Designing a nanobody against a bacterial PKD domain

The target is a PKD domain-containing protein from Gammaproteobacteria, and the sequence shown may be just one domain of it.

Target sequence: MAVASVDLGNAVGADQKVTTPATTFATTDTIYAAVATTGSAANAVLNAKWTFGDGQTVNESSQTIAPNGDAVTSFHISKPDGWPKGSYKVEISLDGKVVASKDFTVQ

Starting nanobody: QVQLVESGGGLVQAGGSLRLSCAASGISSRAFDMAWYRQDPGKQRALVARITFNGRAKYDDSVKGRFTISRDNAKNTVHLQMNSLKPEDTAVYYCNAEPVFIPKEYWGQGTQVTVSS

In silico complex, binder last:
């Protein structure tokens, strides 16, 4: 079982895929990371760690999954009073090992 | 390492004005709330004014209408415009910064404001 891709967007559909991939977001957006996986596992842990600027942790969360073939798992962050503008990163870990990262901006 | 450096304090006559400035360094992000506190001898620091990372200001009741807090995100600075100063405004004024995402506080060394009658 492996992570095949990570896409970012401000919305997901019923299939958990982002509706419009993007790397730039508004201060009011909910920001999603859609993690595509291949293969099968009885118990796998995906973790998303979101950081701002020089490494301030914005959010970190995990999901335990048991995929049987291709699957998409989404993570999201929200800030009702608005995101600080600047550069961000999300790192995706599989069973404690970083396997992907994506940079994005808020403006 | 985060450093906050205050400037603009000094001696002024009652009714006068001062503009305090605080420059933040060691942080390359605009994700802070900033504030000014004052300290009287033998007392704990008290909030004077606060401005959030997105520019929303709050004031202690004793300074509303006289003081204005503002920030310049490009220069990573915060200012306190102090108008209609009174002898009661005499204190050491401290700059404070709180990162938005991390539960920490950073403090400057303070700048003396002395208002003579």
């Amino acid at each position: 079982m492996a992570v095949a891709s990570v896409d970012l967007g401000n919305a997901v559909g019923a299939d958990q895929k982002v509706t419009t991939p993007a790397t730039t977001f508004a201060t009011t957006d909910t920001i999603y990371a859609a993690v595509a996986t291949t293969g099968s596992a009885a118990n796998a842990v995906l973790n998303a760690k979101w950081t701002f600027g020089d490494g301030q942790t914005v959010n970190e969360s995990s999901q335990t999954i048991a995929p049987n073939g291709d699957a998409v798992t989404s993570f999201h962050i929200s800030k009702p009073d608005g995101w600080p503008k600047g550069s961000y990163k999300v790192e995706i870990s599989l069973d404690g090992k970083v396997v992907a990262s994506k940079d994005f901006t808020v403006q | 390492q985060v450093q906050l450096v205050e400037s603009g304090g000094g001696l002024v006559q009652a009714g006068g004005s001062l503009r305090l400035s605080c420059a933040a360094s060691g942080i390359s992000s605009r994700a802070f709330d900033m504030a000014w506190y004052r300290q009287d001898p033998g007392k704990q620091r008290a909030l004077v004014a606060r401005i959030t990372f997105n520019g929303r200001a709050k004031y202690d009741d004793s300074v509303k209408g006289r003081f204005t807090i503002s920030r310049d995100n490009a220069k990573n600075t915060v200012h306190l415009q102090m108008n209609s100063l009174k002898p009661e405004d005499t204190a050491v004024y401290y700059c404070n910064a709180e990162p938005v995402f991390i539960p920490k506080e950073y403090w400057g060394q303070g700048t003396q404001v002395t208002v003579s009658s």

The target site combines strand residues, including F52, Q56, V58 and Y88, with loop residues, including D54, K79 and D81 through K85. Numbering is sequential along each chain, not by an antibody scheme. All structures and outcomes here are computed, and none is measured. Each candidate mutates the nanobody and is compared with the baseline, the best design so far.

Problem. Binder F53, in CDR2, rests against target G82 and P84. What does F53W do?

Solution. Predicted binding is unchanged, and the baseline stays. Tryptophan keeps those contacts and adds target W83, so a larger ring seems to fit without helping.

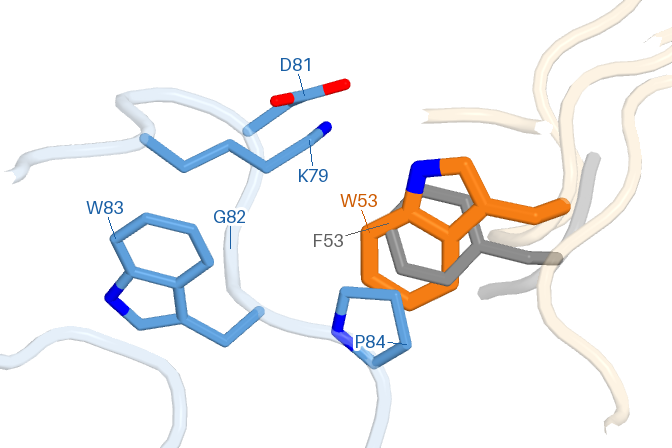
F53W near target G82, W83 and P84, with the old side chain gray, the new one orange and target residues blue. These views use one predicted model apiece and draw its polar contacts as dashes; the text counts only contacts that most of the models share.

Problem. Binder I27, in CDR1, only grazes target D54. How does I27V fare?

Solution. It scores level with the baseline and is set aside. Valine makes no lasting contact, and binder F101 loses its backbone hydrogen bond to target Q56. Neither interaction appears essential.

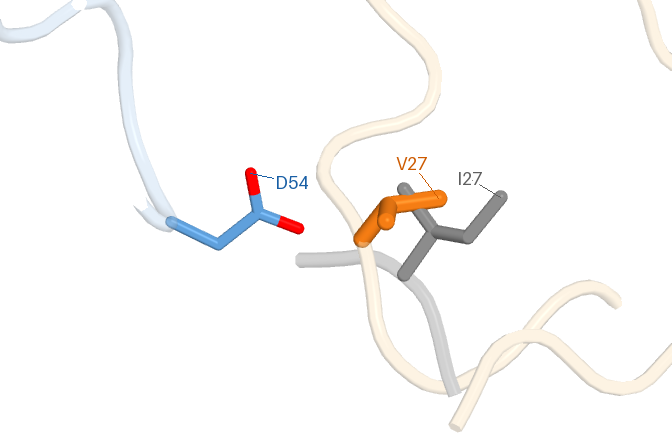
I27V beside target D54.

Problem. Binder F101, in CDR3, sits among target F52, Q56, V58, K79, W83 and P84. What follows from F101L?

Solution. Predicted binding is sharply reduced, and the mutation is dropped. The nanobody can no longer be placed reliably on the target. Leucine is hydrophobic but smaller and not flat, so it probably cannot fill this partly aromatic pocket as a ring does.

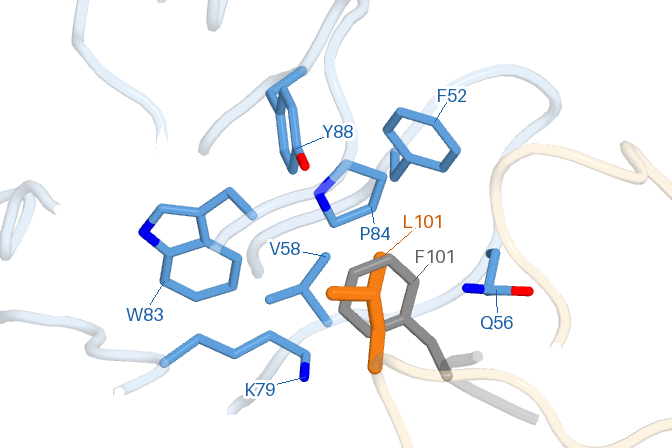
F101L among target F52, Q56, V58, K79, W83 and P84.

Problem. Binder S29, in CDR1, has no stable contact with the target. Does S29F matter?

Solution. Predicted binding is improved, and S29F enters the baseline. F29 makes no stable contact either, but binder S28 now meets target F52, while binder I102's contact and F101's backbone hydrogen bond with target Q56 disappear. The contacts do not explain the gain, though a shift in CDR1 might.

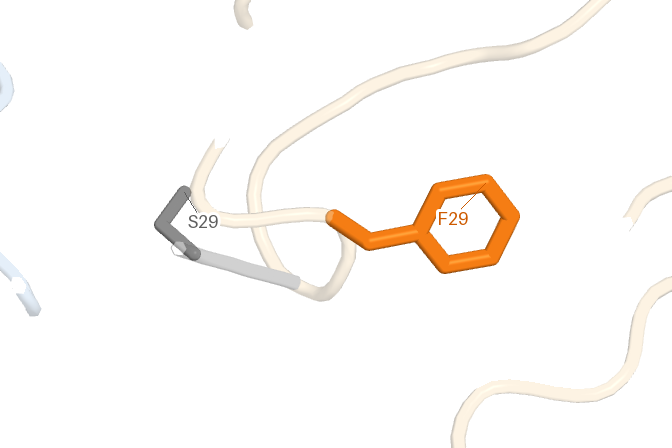
S29F, with the old binder laid onto the new pose and no target residue close enough to draw.

Problem. Binder A31, in CDR1, touches target F52 and P84, and binder F53 touches target G82 and P84. What happens with A31S and F53M together?

Solution. The candidate scores far below the baseline and is discarded, with no dependable bound arrangement. A hydroxyl may be unwelcome against nonpolar groups, or methionine may replace the ring poorly. The two effects cannot be separated.

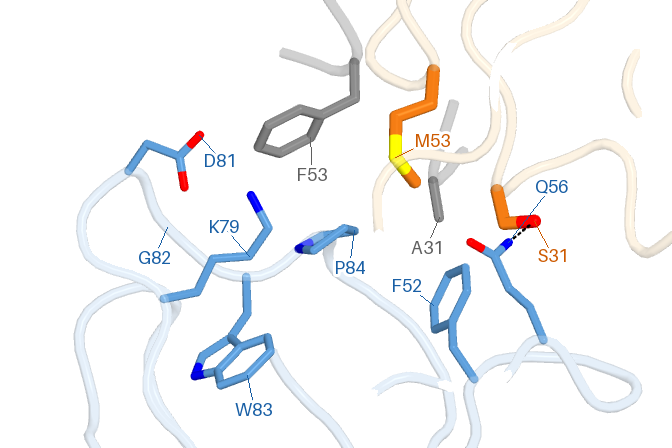
A31S and F53M near target F52, Q56, G82, W83 and P84.

Problem. The pocket around binder F101 now also includes target Y88. What is the effect of F101Q?

Solution. The candidate is predicted to bind far more weakly and is not kept. Its position on the target is uncertain. A flexible polar amide is probably a poor match for the hydrophobic walls.

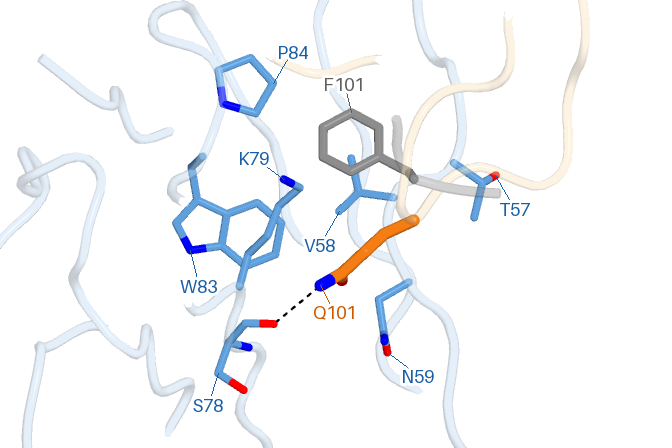
F101Q near target V58, K79, W83 and P84.

Problem. Binder S28, in CDR1, lies against target F52. How does S28K compare?

Solution. Predicted binding is reduced, so serine stays. Lysine touches target F52 and G53, but binder V100 loses target K79 and P84, and binder F101 loses target Y88. The long, charged side chain may nudge CDR3 out of place.

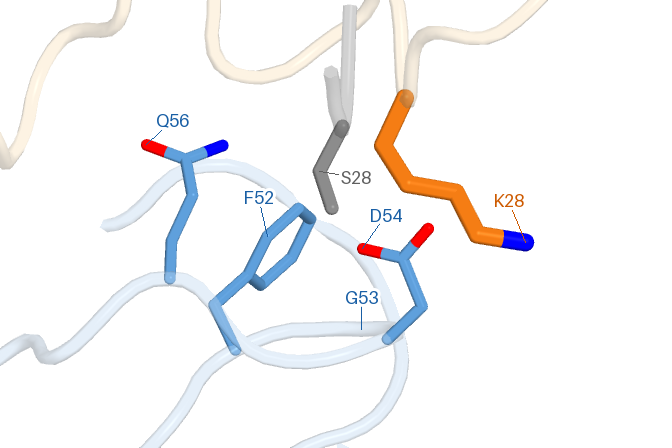
S28K beside target F52, G53, D54 and Q56.

Problem. Binder F53 still lies on target G82 and P84. What does F53V do?

Solution. It scores below the baseline and is dropped. Valine reaches only P84, and several packing contacts elsewhere vanish. Binder N54 gains a hydrogen bond to the target W83 backbone, but binder D33 comes near the like-charged target D81. Since tryptophan was tolerated, this loop probably favors a broad side chain.

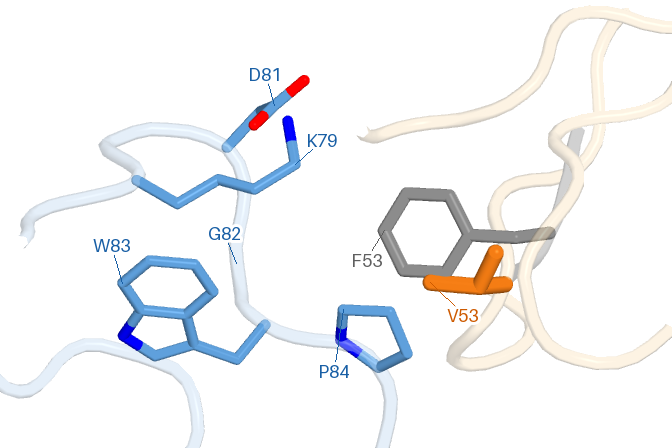
F53V near target D81, G82, W83 and P84.

Problem. Binder P99, in CDR3, just brushes target Q56. What comes of P99N?

Solution. Predicted binding is greatly improved, and P99N joins the baseline. Asparagine hydrogen-bonds to target Q56, while binder R30 gains target F52 and binder A31 leaves target P84. The likely reason is that an amide can pair with glutamine as proline's side chain cannot.

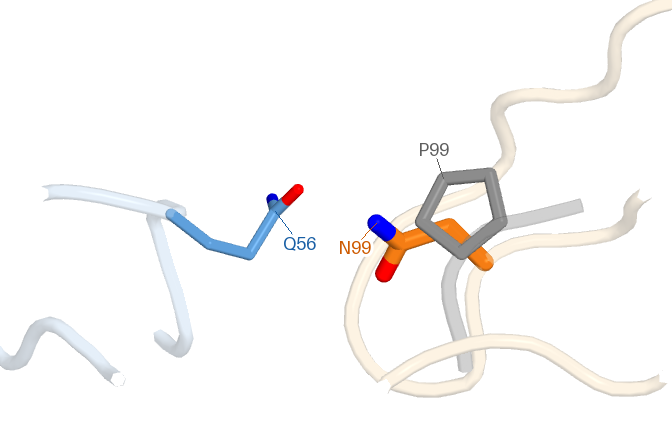
P99N beside target Q56.

Problem. Binder S28 touches target F52, while binder T52, in CDR2, has no regular target contact. How do S28I and T52A fare together?

Solution. The pair scores above the baseline, and both are carried forward. Binder I28 spreads across target F52, D54, G55 and Q56, whereas binder A52 stays out of contact. Binder A31 gains target Q56, binder V100 gains a backbone hydrogen bond to target K79, and binder F53 loses target G82. Isoleucine's broader packing is a plausible cause, but neither mutation is tested alone.

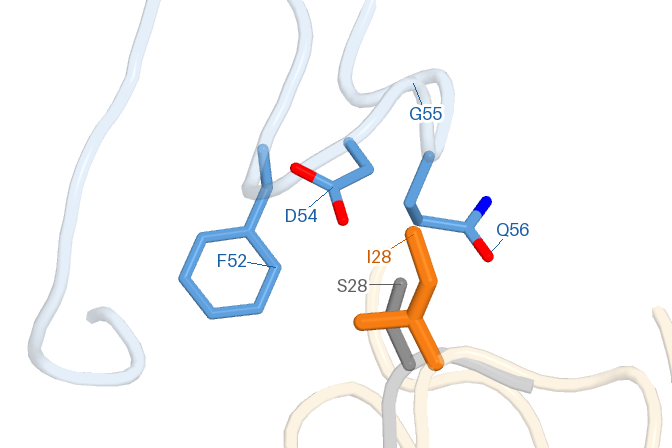
S28I beside target F52, D54, G55 and Q56.

Problem. In CDR1, binder F32 skims target Q56 and binder D33 makes no consistent contact. What do F32Y and D33N do?

Solution. Predicted binding is unchanged, and neither is adopted. Tyrosine still only skims Q56 and asparagine finds no partner, suggesting that both positions are peripheral.

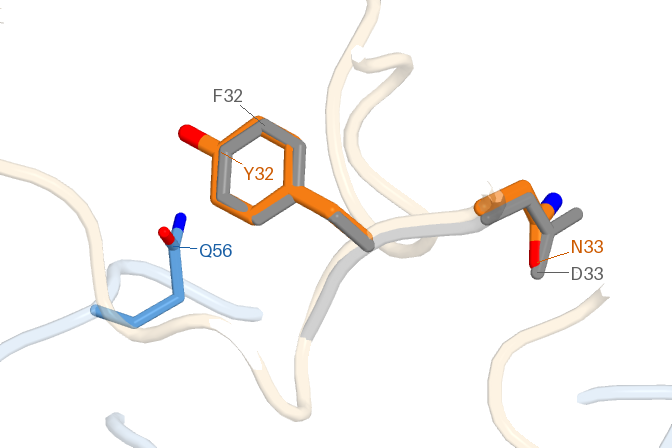
F32Y and D33N with target Q56.

Problem. Binder R30, in CDR1, touches target F52 and hydrogen-bonds to the target K85 backbone. Binder A57, in CDR2, has no stable contact. What follows from R30E with A57T?

Solution. The candidate scores about the same, so the baseline holds. Glutamate keeps the F52 contact without the hydrogen bond, and threonine stays clear of the target. Binder F53 regains target G82, and binder V100 loses its bond to target K79. Arginine's charge seems dispensable, at least in this pairing.

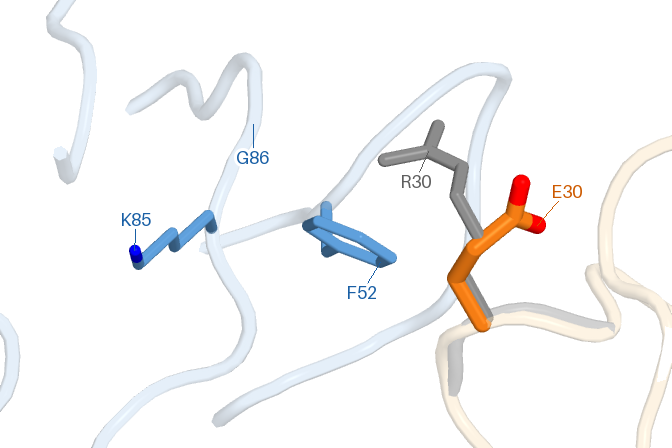
R30E near target F52, K85 and G86.

Problem. Binder D33 has no lasting target contact. What does D33N do alone?

Solution. Predicted binding is unchanged, and aspartate stays. Asparagine also makes no lasting contact, so the charge here probably matters little in this pose.

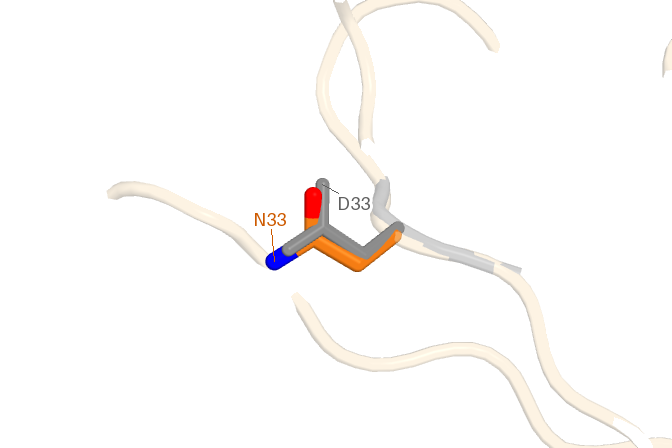
D33N, with no target residue close enough to draw.

Problem. Binder F101 remains among target F52, Q56, V58, K79, W83, P84 and Y88. How does F101R fare?

Solution. It scores far below the baseline and is rejected, yielding no trustworthy model of the complex. Arginine would bury a positive charge beside target K79. With leucine and glutamine also faring badly, the common cause is probably loss of the aromatic ring.

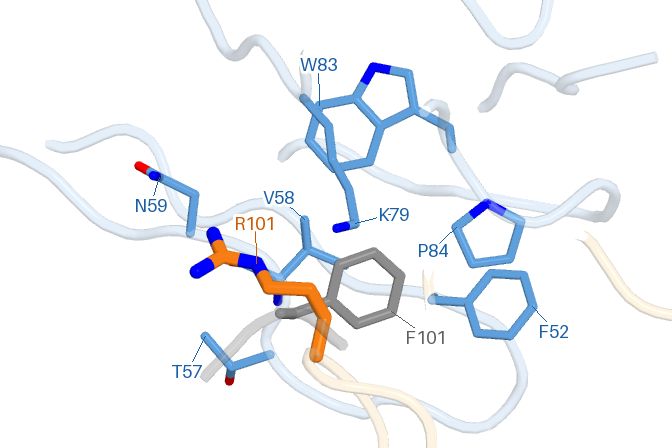
F101R near target F52, V58, K79, W83 and P84.

Problem. Binder K104, in CDR3, forms no regular contact with the target. What is the effect of K104L?

Solution. Predicted binding is unchanged, so lysine is retained. Leucine also stays out of contact, which likely explains the tolerance. Binder V100's hydrogen bond to target K79 is lost at no evident cost.

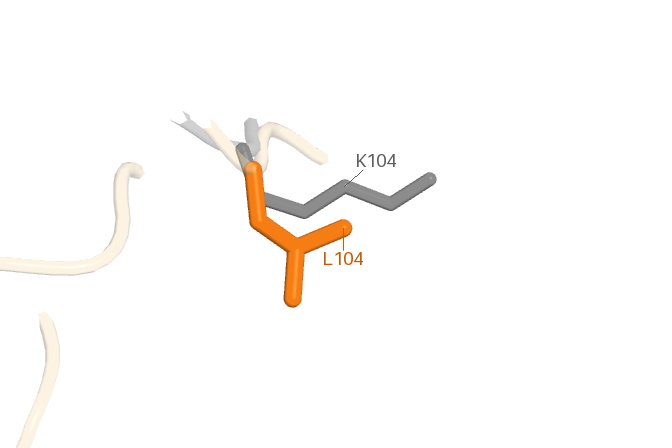
K104L, with no target residue close enough to draw.

Problem. Binder N99 hydrogen-bonds to target Q56. What happens with N99T?

Solution. The candidate is predicted to bind much more weakly, and asparagine stays. Threonine only grazes Q56. Binder I28 and A31 also lose target Q56, and binder R30 loses target F52, although binder A31 gains target P84 and binder F53 gains target D81. Polarity alone seems insufficient, probably because the bond needs asparagine's reach and geometry.

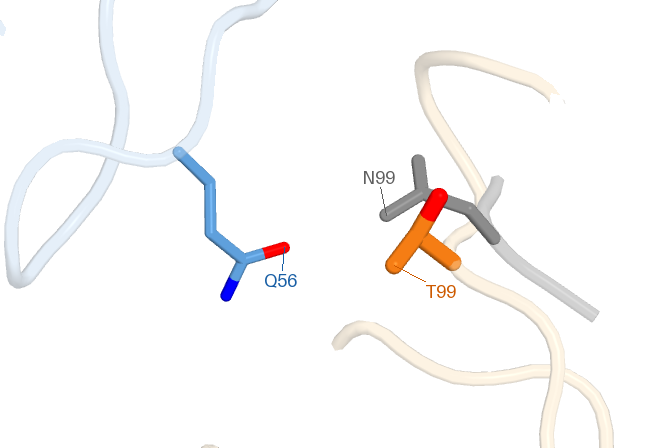
N99T beside target Q56.

The best design carries S28I, S29F, T52A and P99N. It scores far above the starting nanobody, and its interface is predicted with confidence.

Final sequence: QVQLVESGGGLVQAGGSLRLSCAASGIIFRAFDMAWYRQDPGKQRALVARIAFNGRAKYDDSVKGRFTISRDNAKNTVHLQMNSLKPEDTAVYYCNAENVFIPKEYWGQGTQVTVSS

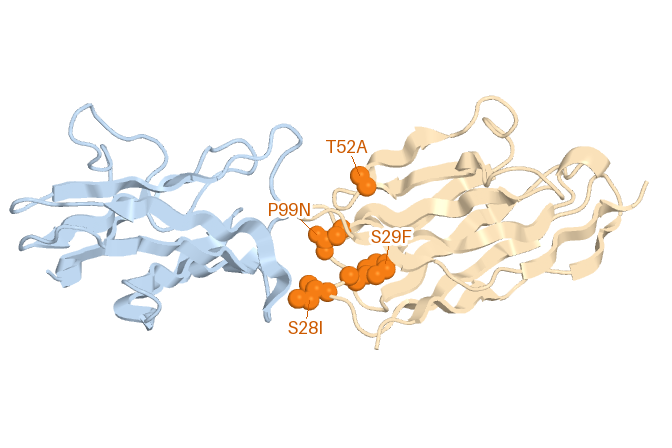
The final complex, with the target pale blue, the binder pale orange and side chains that differ from the start as orange spheres.

The predictions favor an interface centered on CDR3: phenylalanine at binder 101 in the pocket around target F52, V58, W83, P84 and Y88, with asparagine at binder 99 hydrogen-bonding to target Q56. Between them, binder V100 rests against target K79 and P84. They also favor an aromatic residue at binder 53 against the target loop at P84, and phenylalanine at binder 29 for reasons the contacts leave open. Isoleucine at binder 28, over target F52 and Q56, is supported only together with T52A.

The predictions argue against leucine, glutamine or arginine at binder 101, proline or threonine at 99, valine at 53, lysine at 28, and A31S combined with F53M. The mutations tried at binder 27, 30, 32, 33, 57 and 104 make little predicted difference.